Biochemist: A methionine in a loop between two helices marks this site on hemerythrin from Pseudomonadota. The binder is a helical miniprotein of 86 residues.

The target sequence, possibly one domain of the protein, is MAFFNWTNDLASSNPQIDSDHKHLIDLLNQLHDAMSSGKGNAVLGNILDELIKYTATHFKREETLMQQIGYVDYVSHKAEHDKFVGEALALQNRFKTGAAMLTVSVFNFLSNWLRDHIKSRDVKLGQALLAKK

The starting binder is SEEEKEEIEEVMIEDYKEFRKALKKNKGDPEKMKEAFKDLKKDMRKDSYELIKKKGFATEIADSQMKFFIAQAKDVLEKRIKADKQ

A model of the two together, with the target as the first chain:
């Protein structure tokens, strides 16, 4: 059923961050299931909208936490967030206008980006947050 | 395989580009837009069949991808026709 499964190497030691990531994974799996089932563009668009909106909100939560602890990697971590949100919004616009179709390659970009970002950035952030308690 | 899905989508993206050009060319003419969609379905079905037969791609993967892209294009057609009426 699930294309993207939660694994222990994604755990950040921060309950809020892990909860957000599990919800993003759930939205990604909903998108995958809708694409595999041949759902229409309204359904696909709604899931994509919710995914992007939740991603942006989650990133703001991480950035606030990073600022609160004076996180050494704040600038580079935020830069990854800003780049992804920009790319996701451009995708959303092209899909909604019909300029581009939603494809497996686009889905793989979103899912691989999230997995890699969590492992390389958010796990470290969670450890830094734990150390400040 | 992921390589099969990527090759299939590349072919379908090219078919979709031609469909988009035809929609633009026939703005305000819903019957010609519907004919362009019929041509898209024919092209995508032909391309799916050729990938299965000539490259040995899995029938289920090719059919699933084709149907997904046809559904997206149908929604674009319907939205474009509705916009022209307004």
């Amino acid at each position: 059923m699930a294309f993207f499964n939660w694994t222990n190497d994604l755990a950040s030691s921060n309950p809020q961050i892990d909860s957000d990531h599990k919800h993003l994974i759930d939205l990604l799996n909903q998108l995958h299931d809708a694409m595999s089932s041949g759902k229409g563009n309204a359904v696909l668009g709604n899931i994509l909208d919710e995914l992007i909106k939740y991603t942006a909100t989650h990133f703001k939560r991480e950035e606030t936490l990073m600022q609160q602890i004076g996180y050494v990697d704040y600038v580079s971590h935020k830069a990854e967030h800003d780049k992804f949100v920009g790319e996701a919004l451009a995708l959303q616009n092209r899909f909604k206008t019909g300029a581009a179709m939603l494809t497996v390659s686009v889905f793989n970009f979103l899912s691989n980006w999230l997995r890699d970002h969590i492992k390389s950035r958010d796990v470290k952030l969670g450890q830094a947050l734990l150390a400040k308690k | 395989s992921e390589e099969e899905k990527e090759e299939i989508e590349e072919v379908m993206i090219e078919d979709y580009k031609e469909f988009r050009k035809a929609l633009k060319k026939n703005k305000g003419d819903p019957e010609k837009m519907k004919e362009a969609f019929k041509d898209l379905k024919k092209d995508m079905r032909k391309d799916s069949y050729e990938l299965i037969k000539k490259k040995g791609f899995a029938t289920e993967i090719a059919d699933s991808q084709m149907k997904f892209f046809i559904a997206q294009a149908k929604d674009v057609l319907e939205k474009r026709i509705k916009a022209d009426k307004q």

Structural biologist: That methionine is the target's Met101. The binder's first helix runs along the target stretch from Gly98 to Asn108, while its third meets the same loop and the region from Met35 to Leu44. Every structure and every shift in binding here is computed, and none has been checked by experiment. Each mutant is compared with the parent sequence, meaning the best design so far.

Biochemist: Does Tyr16Val + Lys79Tyr make this a better binder?

Structural biologist: No, a far worse one by prediction, with no reliable placement on the target. Tyr16, in the first helix, normally lies against target Met101 and hydrogen bonds to the Gly98 backbone. Lys79, in the third, bonds to the backbone of target Lys96. Valine lacks tyrosine's reach and hydroxyl, but either replacement could be responsible.

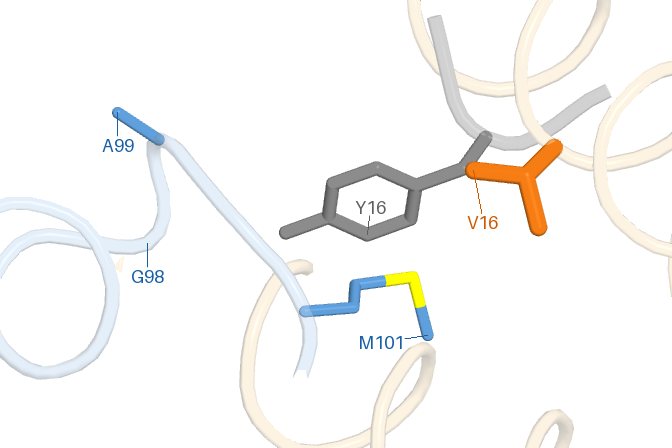
Tyr16Val near target Gly98, Ala99 and Met101, with the old side chain gray, the new one orange and target residues blue. In every panel, a dashed line is a polar contact in that particular model; the text follows the consensus of the predictions, so the two can differ.

Biochemist: Suppose I'm considering ordering Tyr16Ser + Gln72Arg. Does it bind better or worse than the parent sequence?

Structural biologist: Far worse, the prediction says, and again the docking is uncertain. Gln72, in the third helix, fits among target Asn41, Met101 and Leu102, hydrogen bonding to Asn41 through backbone and to the main chain of Leu102. A long, charged arginine may not fit there, though serine also gives up the ring at 16.

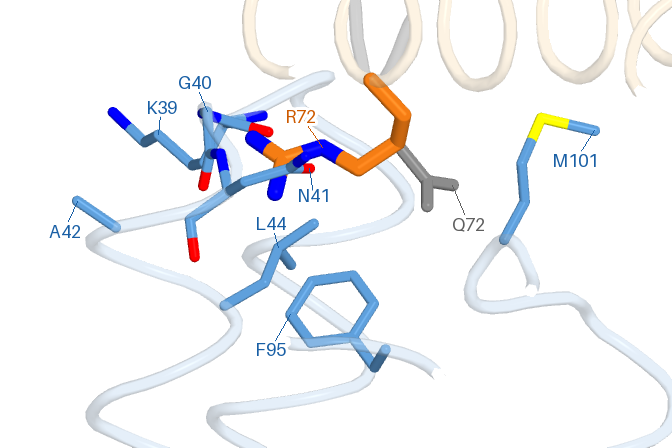
Gln72Arg laid onto the earlier design's pose, among target residues including Asn41, Leu44, Phe95 and Met101.

Biochemist: Would you expect Ala71Pro to help the binder engage the target?

Structural biologist: Yes, it should help, and it enters the parent sequence. Alanine in the third helix only grazes target Gly38, whereas proline rests against it. Binder Phe68 shifts from target Leu44 to Ser36 and Val104, and Gln72 picks up Leu44. Binder Lys5 loses its packing with target Val104, and Lys79 its bond to Lys96. Proline usually strains a helix, but here it may reseat this one favorably.

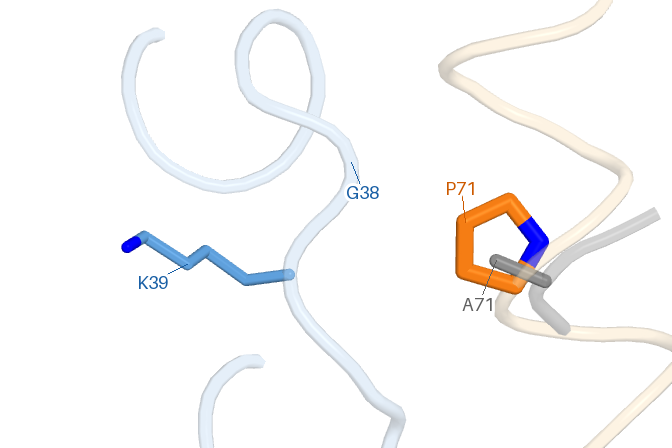
Ala71Pro beside target Gly38 and Lys39.

Biochemist: Is Phe69Leu tolerated without loss of affinity?

Structural biologist: Yes, and predicted affinity even improves, so we keep it. Both side chains reach from the third helix to target Met101 and Thr103, so the contacts don't explain the gain. Perhaps the smaller, more flexible leucine settles against the loop more easily.

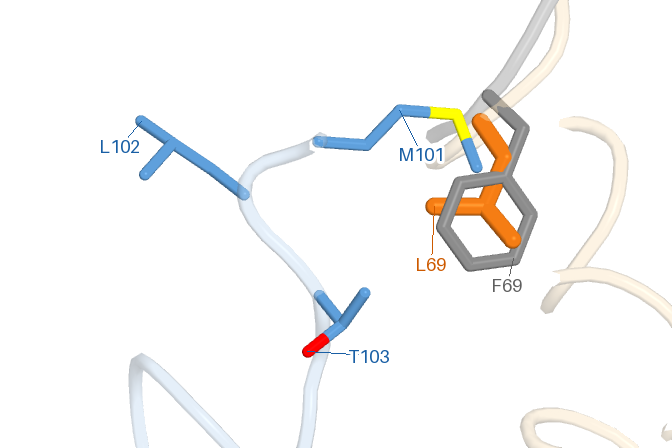
Phe69Leu beside target Met101, Leu102 and Thr103.

Biochemist: Does Met44Ala improve the binder?

Structural biologist: No, it is predicted to be worse. The binder's Met44, in the second helix, brushes target Met101, and alanine falls short of it. In the first helix, Glu9 loses a hydrogen bond to target Thr103 but gains packing with Val104, and Glu6 gains a bond to Asn108. The methionine may support the binder's core as well as the edge of the interface.

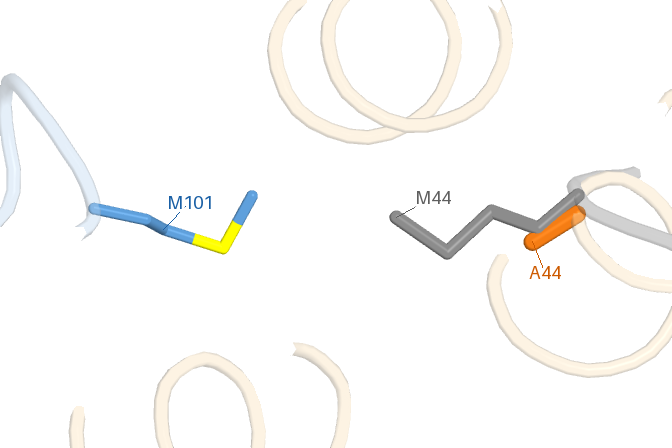
Met44Ala in the binder, near target Met101.

Biochemist: If I order Pro30Ala + Lys34Arg, do I get tighter or weaker binding?

Structural biologist: Neither, the computed binding is about the same. Both positions are in the second helix and have no lasting contact with the target before or after. The parent sequence stands.

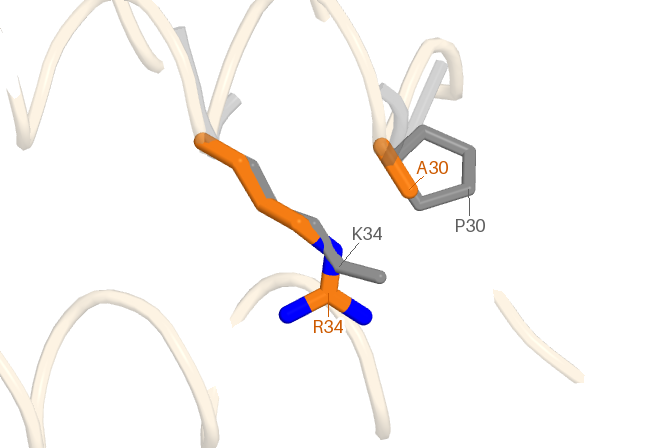
Pro30Ala + Lys34Arg, with no target residue close enough to be drawn.

Biochemist: Should Val76Ala help engagement?

Structural biologist: No, it is expected to hinder it. Valine in the third helix lightly touches target Asn41 and Gly98, on opposite sides of the site, and alanine keeps only Asn41. Even that light contact may fill useful space between the two regions.

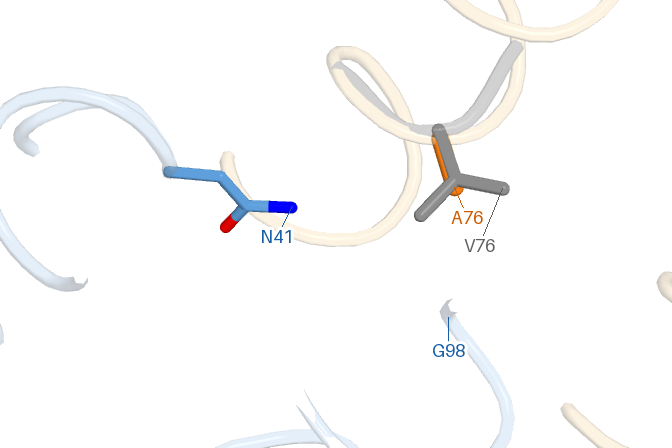
Val76Ala near target Asn41 and Gly98.

Biochemist: Can the binder take Lys67Arg + Asp84Ala without losing affinity?

Structural biologist: Yes, predicted affinity is essentially unchanged, so the pair isn't adopted. Lys67, in the third helix, skims target Met35, Ser36 and Gly38. Arginine keeps the positive charge and the glancing contacts, except with Ser36. Position 84, near the binder's end, stays clear of the target.

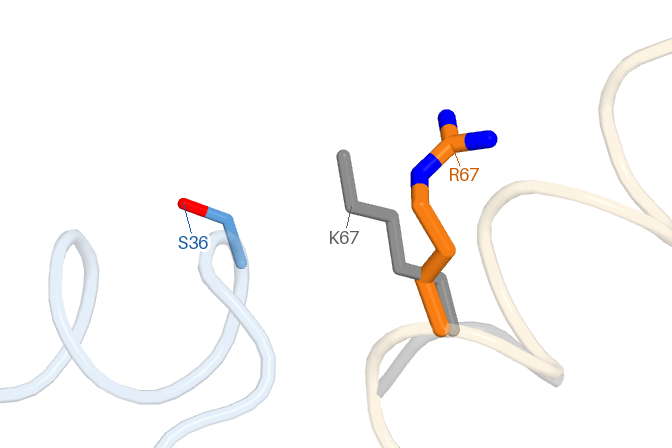
Lys67Arg near target Ser36.

Biochemist: Does Glu9Met make a better binder?

Structural biologist: No, a much worse one in the model. Glu9 lies against target Thr103 and Ser105, hydrogen bonding to both and to the backbone of Val104 and Ser105. These residues begin a helix, where exposed backbone NH groups typically welcome a carboxylate. Methionine touches Thr103 and Val104 but makes none of those bonds, which probably accounts for the drop. Binder Leu69 also loses its contact with Thr103.

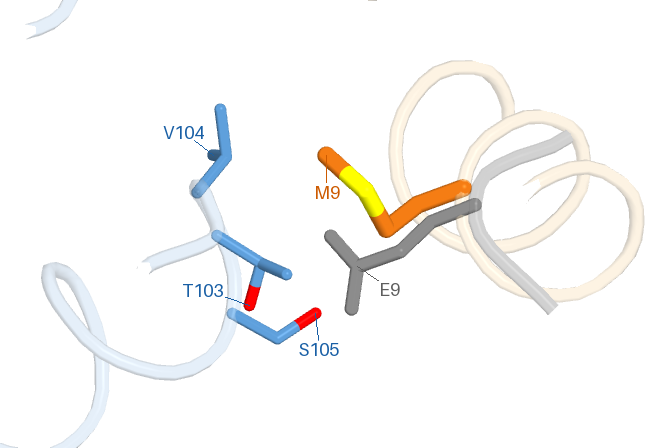
Glu9Met beside target Thr103, Val104 and Ser105.

Biochemist: Would an order for Glu9His + Ile13Val buy better or worse binding?

Structural biologist: Neither, it is predicted to be about level, and the parent sequence stays. Histidine contacts target Thr103 and Val104 and keeps a hydrogen bond to the Val104 backbone. One turn along, Ile13 lay against Thr103, while valine only grazes it and Met101. Binder Glu2 trades its bond to target Asn108 for contact with Phe3, and Lys5 and Glu6 meet target Val104 and Ser105. The backbone bond may matter more than the negative charge, although those new contacts could be compensating.

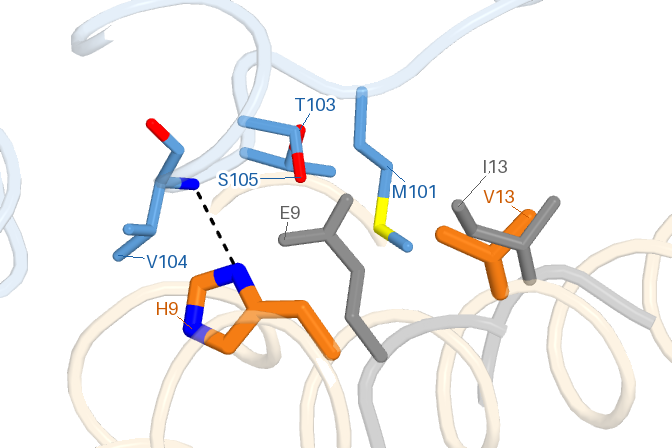
Glu9His + Ile13Val near target Met101, Thr103, Val104 and Ser105.

Biochemist: Do you expect Glu9Leu + Lys67Glu to help it engage?

Structural biologist: No, it should hinder engagement badly, and no dependable complex emerges. Leucine's side chain cannot hydrogen bond to the start of that target helix, which fits the methionine result. The charge reversal at 67, beside target Met35, Ser36 and Gly38, could also contribute.

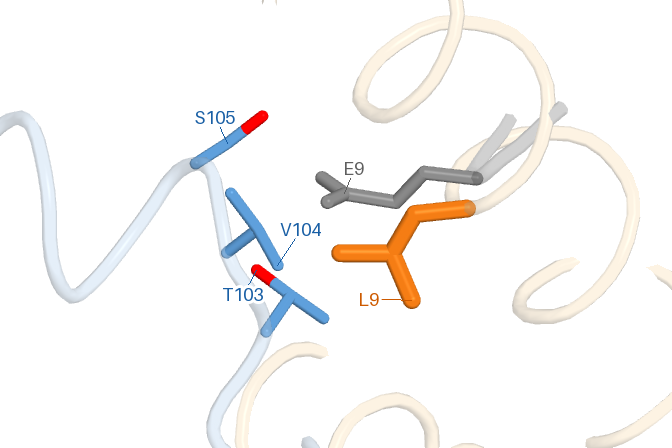
Glu9Leu laid onto the earlier design's pose, beside target Thr103, Val104 and Ser105.

Biochemist: Is Glu2Lys tolerated?

Structural biologist: Yes, with predicted affinity unchanged, and we don't carry it forward. Glu2, at the start of the first helix, hydrogen bonds to target Asn108, while lysine finds no regular partner. A bond so exposed to water probably contributes little.

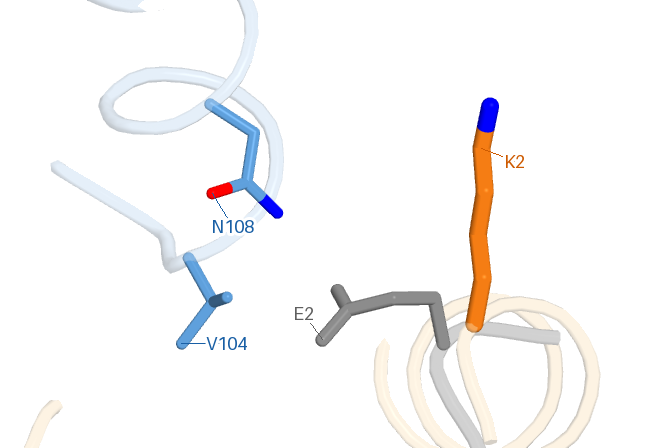
Glu2Lys near target Val104 and Asn108.

Biochemist: Is the binder any better with Glu9Tyr + Tyr16Thr?

Structural biologist: No, it is computed to be far worse, with no trustworthy binding position. This disturbs two attachments of the first helix, at target Thr103 to Ser105 and at Gly98 and Met101. Tyrosine may be too long to bond where glutamate does, and threonine too short to stand in for tyrosine. Their effects can't be separated.

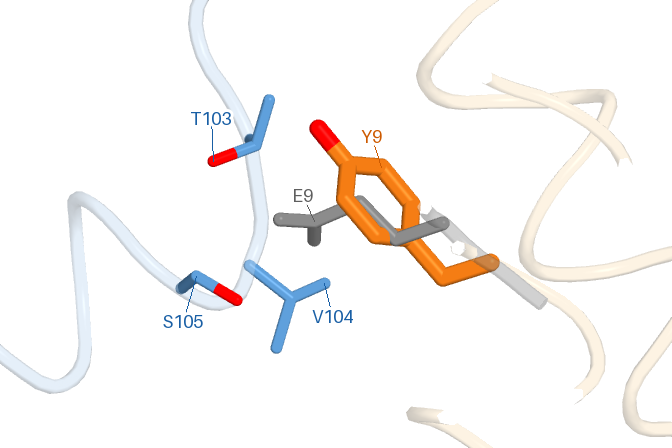
Glu9Tyr beside target Thr103, Val104 and Ser105.

Biochemist: I'm weighing an order for Phe68Ile + Ile70Leu. Better or worse?

Structural biologist: Better, modelled binding improves, and both replacements join the parent sequence. In the third helix, Phe68 touches target Met35, Ser36 and Val104, whereas isoleucine keeps only Met35. Position 70 has no persistent target contact either way. Fewer contacts don't explain a gain. Isoleucine might fit more comfortably, or leucine might steady the helix, but neither can take the credit alone.

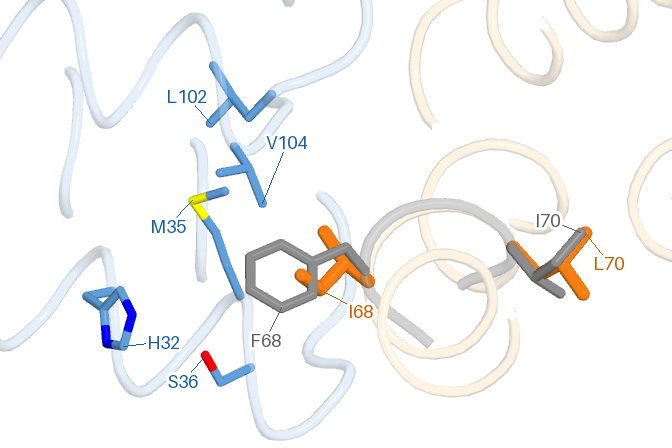
Phe68Ile + Ile70Leu, with target His32, Met35, Ser36, Leu102 and Val104.

Biochemist: Would Lys5Leu help the binder engage?

Structural biologist: No, engagement seems unaffected in the prediction, so lysine stays. Leucine turns the first helix's faint touch on target Val104 into proper hydrophobic contact. However, binder Glu2 and Glu9 lose their hydrogen bonds to target Asn108 and Thr103, respectively, and the effects may cancel.

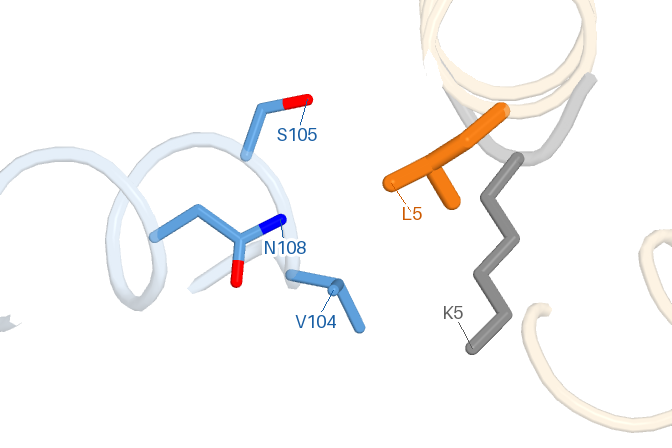
Lys5Leu near target Val104, Ser105 and Asn108.

Biochemist: Does affinity survive Ser64Tyr?

Structural biologist: No, predicted affinity falls sharply. Serine in the third helix makes no sustained target contact, and tyrosine only just reaches target Val104. Binder Tyr16 and Lys67 gain contacts with target Ala100 and Ser36, but Leu69 comes away from Thr103. I'd infer that the bulky ring pushes the binder out of its preferred seating.

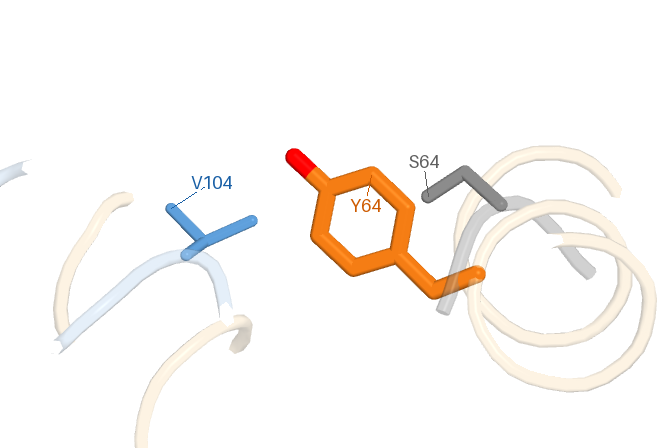
Ser64Tyr near target Val104.

Biochemist: Does Met12Leu give a better binder?

Structural biologist: No, it's no different by prediction, and it isn't kept. Position 12 is in the first helix, but neither hydrophobic side chain holds a contact with the target.

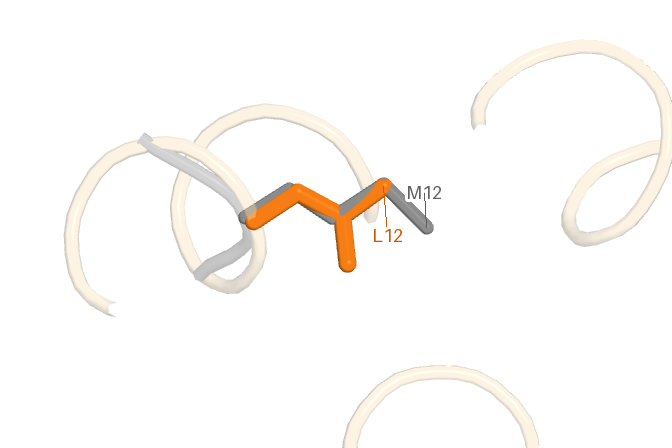
Met12Leu, with no target residue near enough to be drawn.

Biochemist: And if I order Glu2Asn, does binding rise or drop?

Structural biologist: Neither, it is expected to stay about the same. The shorter asparagine merely brushes target Asn108 where glutamate made a hydrogen bond. As with lysine, that bond seems dispensable, and the parent sequence is unchanged.

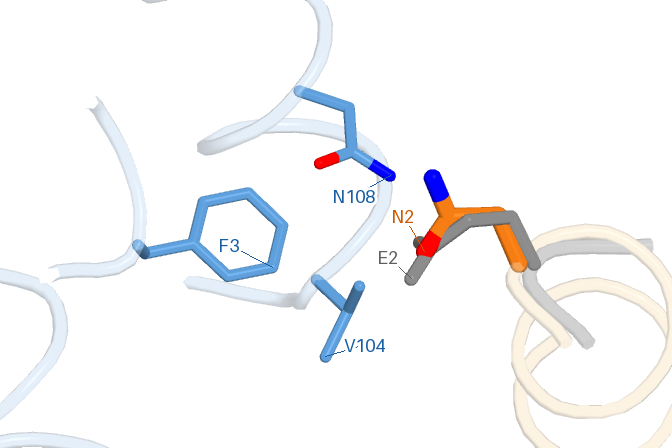
Glu2Asn near target Phe3, Val104 and Asn108.

Biochemist: Would you expect Arg20Phe + Gln72Ile to aid engagement?

Structural biologist: No, it should hinder it severely, and the binder can't be placed with any certainty. Arg20, in the first helix, lies along target Gly98 and Ala99 and hydrogen bonds to the Gly98 backbone. Gln72 sits among target Asn41, Leu44, Met101 and Leu102, bonding to the Leu102 backbone. Neither new side chain can hydrogen bond, a plausible cause, though I can't say which loss matters more.

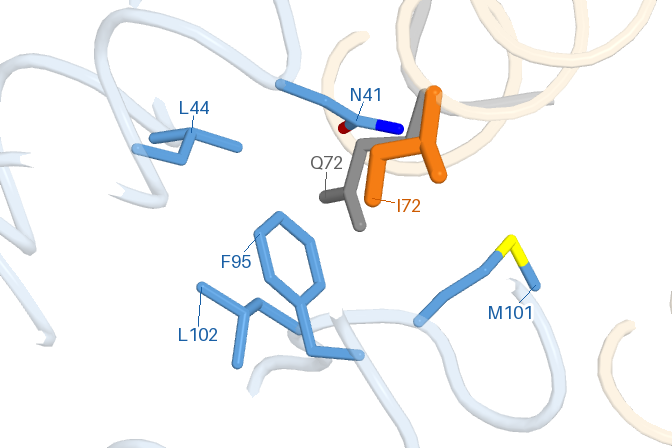
Gln72Ile laid onto the earlier design's pose, among target Asn41, Leu44, Phe95, Met101 and Leu102.

Biochemist: Which design comes out best overall?

Structural biologist: The one carrying Phe68Ile + Phe69Leu + Ile70Leu + Ala71Pro, all in the third helix. It is predicted to bind far better than the starting design, with a confidently modelled interface.

Its sequence is SEEEKEEIEEVMIEDYKEFRKALKKNKGDPEKMKEAFKDLKKDMRKDSYELIKKKGFATEIADSQMKILLPQAKDVLEKRIKADKQ

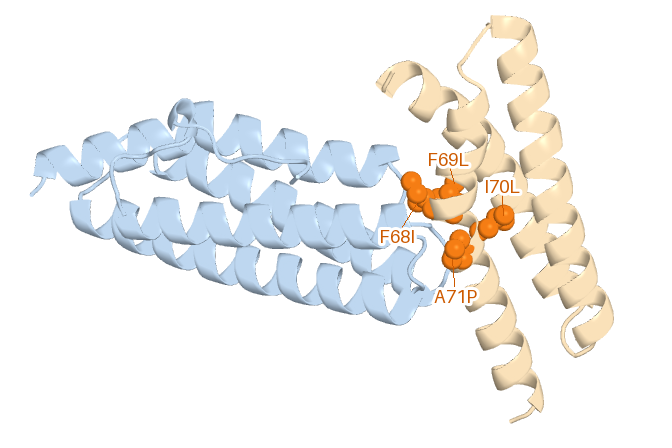
The whole final complex, with the target pale blue, the binder pale orange and side chains that differ from the start as orange spheres.

Biochemist: So what does this target want from a binder?

Structural biologist: The predictions favor polar partners for its exposed backbone, with moderately sized hydrophobic side chains alongside. Binder position 9 needs a well-placed hydrogen bonding group at target Thr103 to Ser105: glutamate, or possibly histidine. Tyr16 and Arg20 bond to the backbone of target Gly98, Gln72 to that of Leu102, and Asp75 to that of Asn41. I'd keep all four, although the first three are replaced only in double mutants and Asp75 is untested.

In the third helix, the predictions favor leucine at 69 against target Met101 and Thr103, proline at 71 against Gly38, and isoleucine at 68 against Met35 together with leucine at 70. Binder positions 2, 5, 12, 30, 34 and 84 look permissive for the replacements considered. Avoid a purely hydrophobic side chain at 9, a bulky ring at 64, and trimming the binder's Met44 or Val76 to alanine, since even their light contacts appear worth keeping.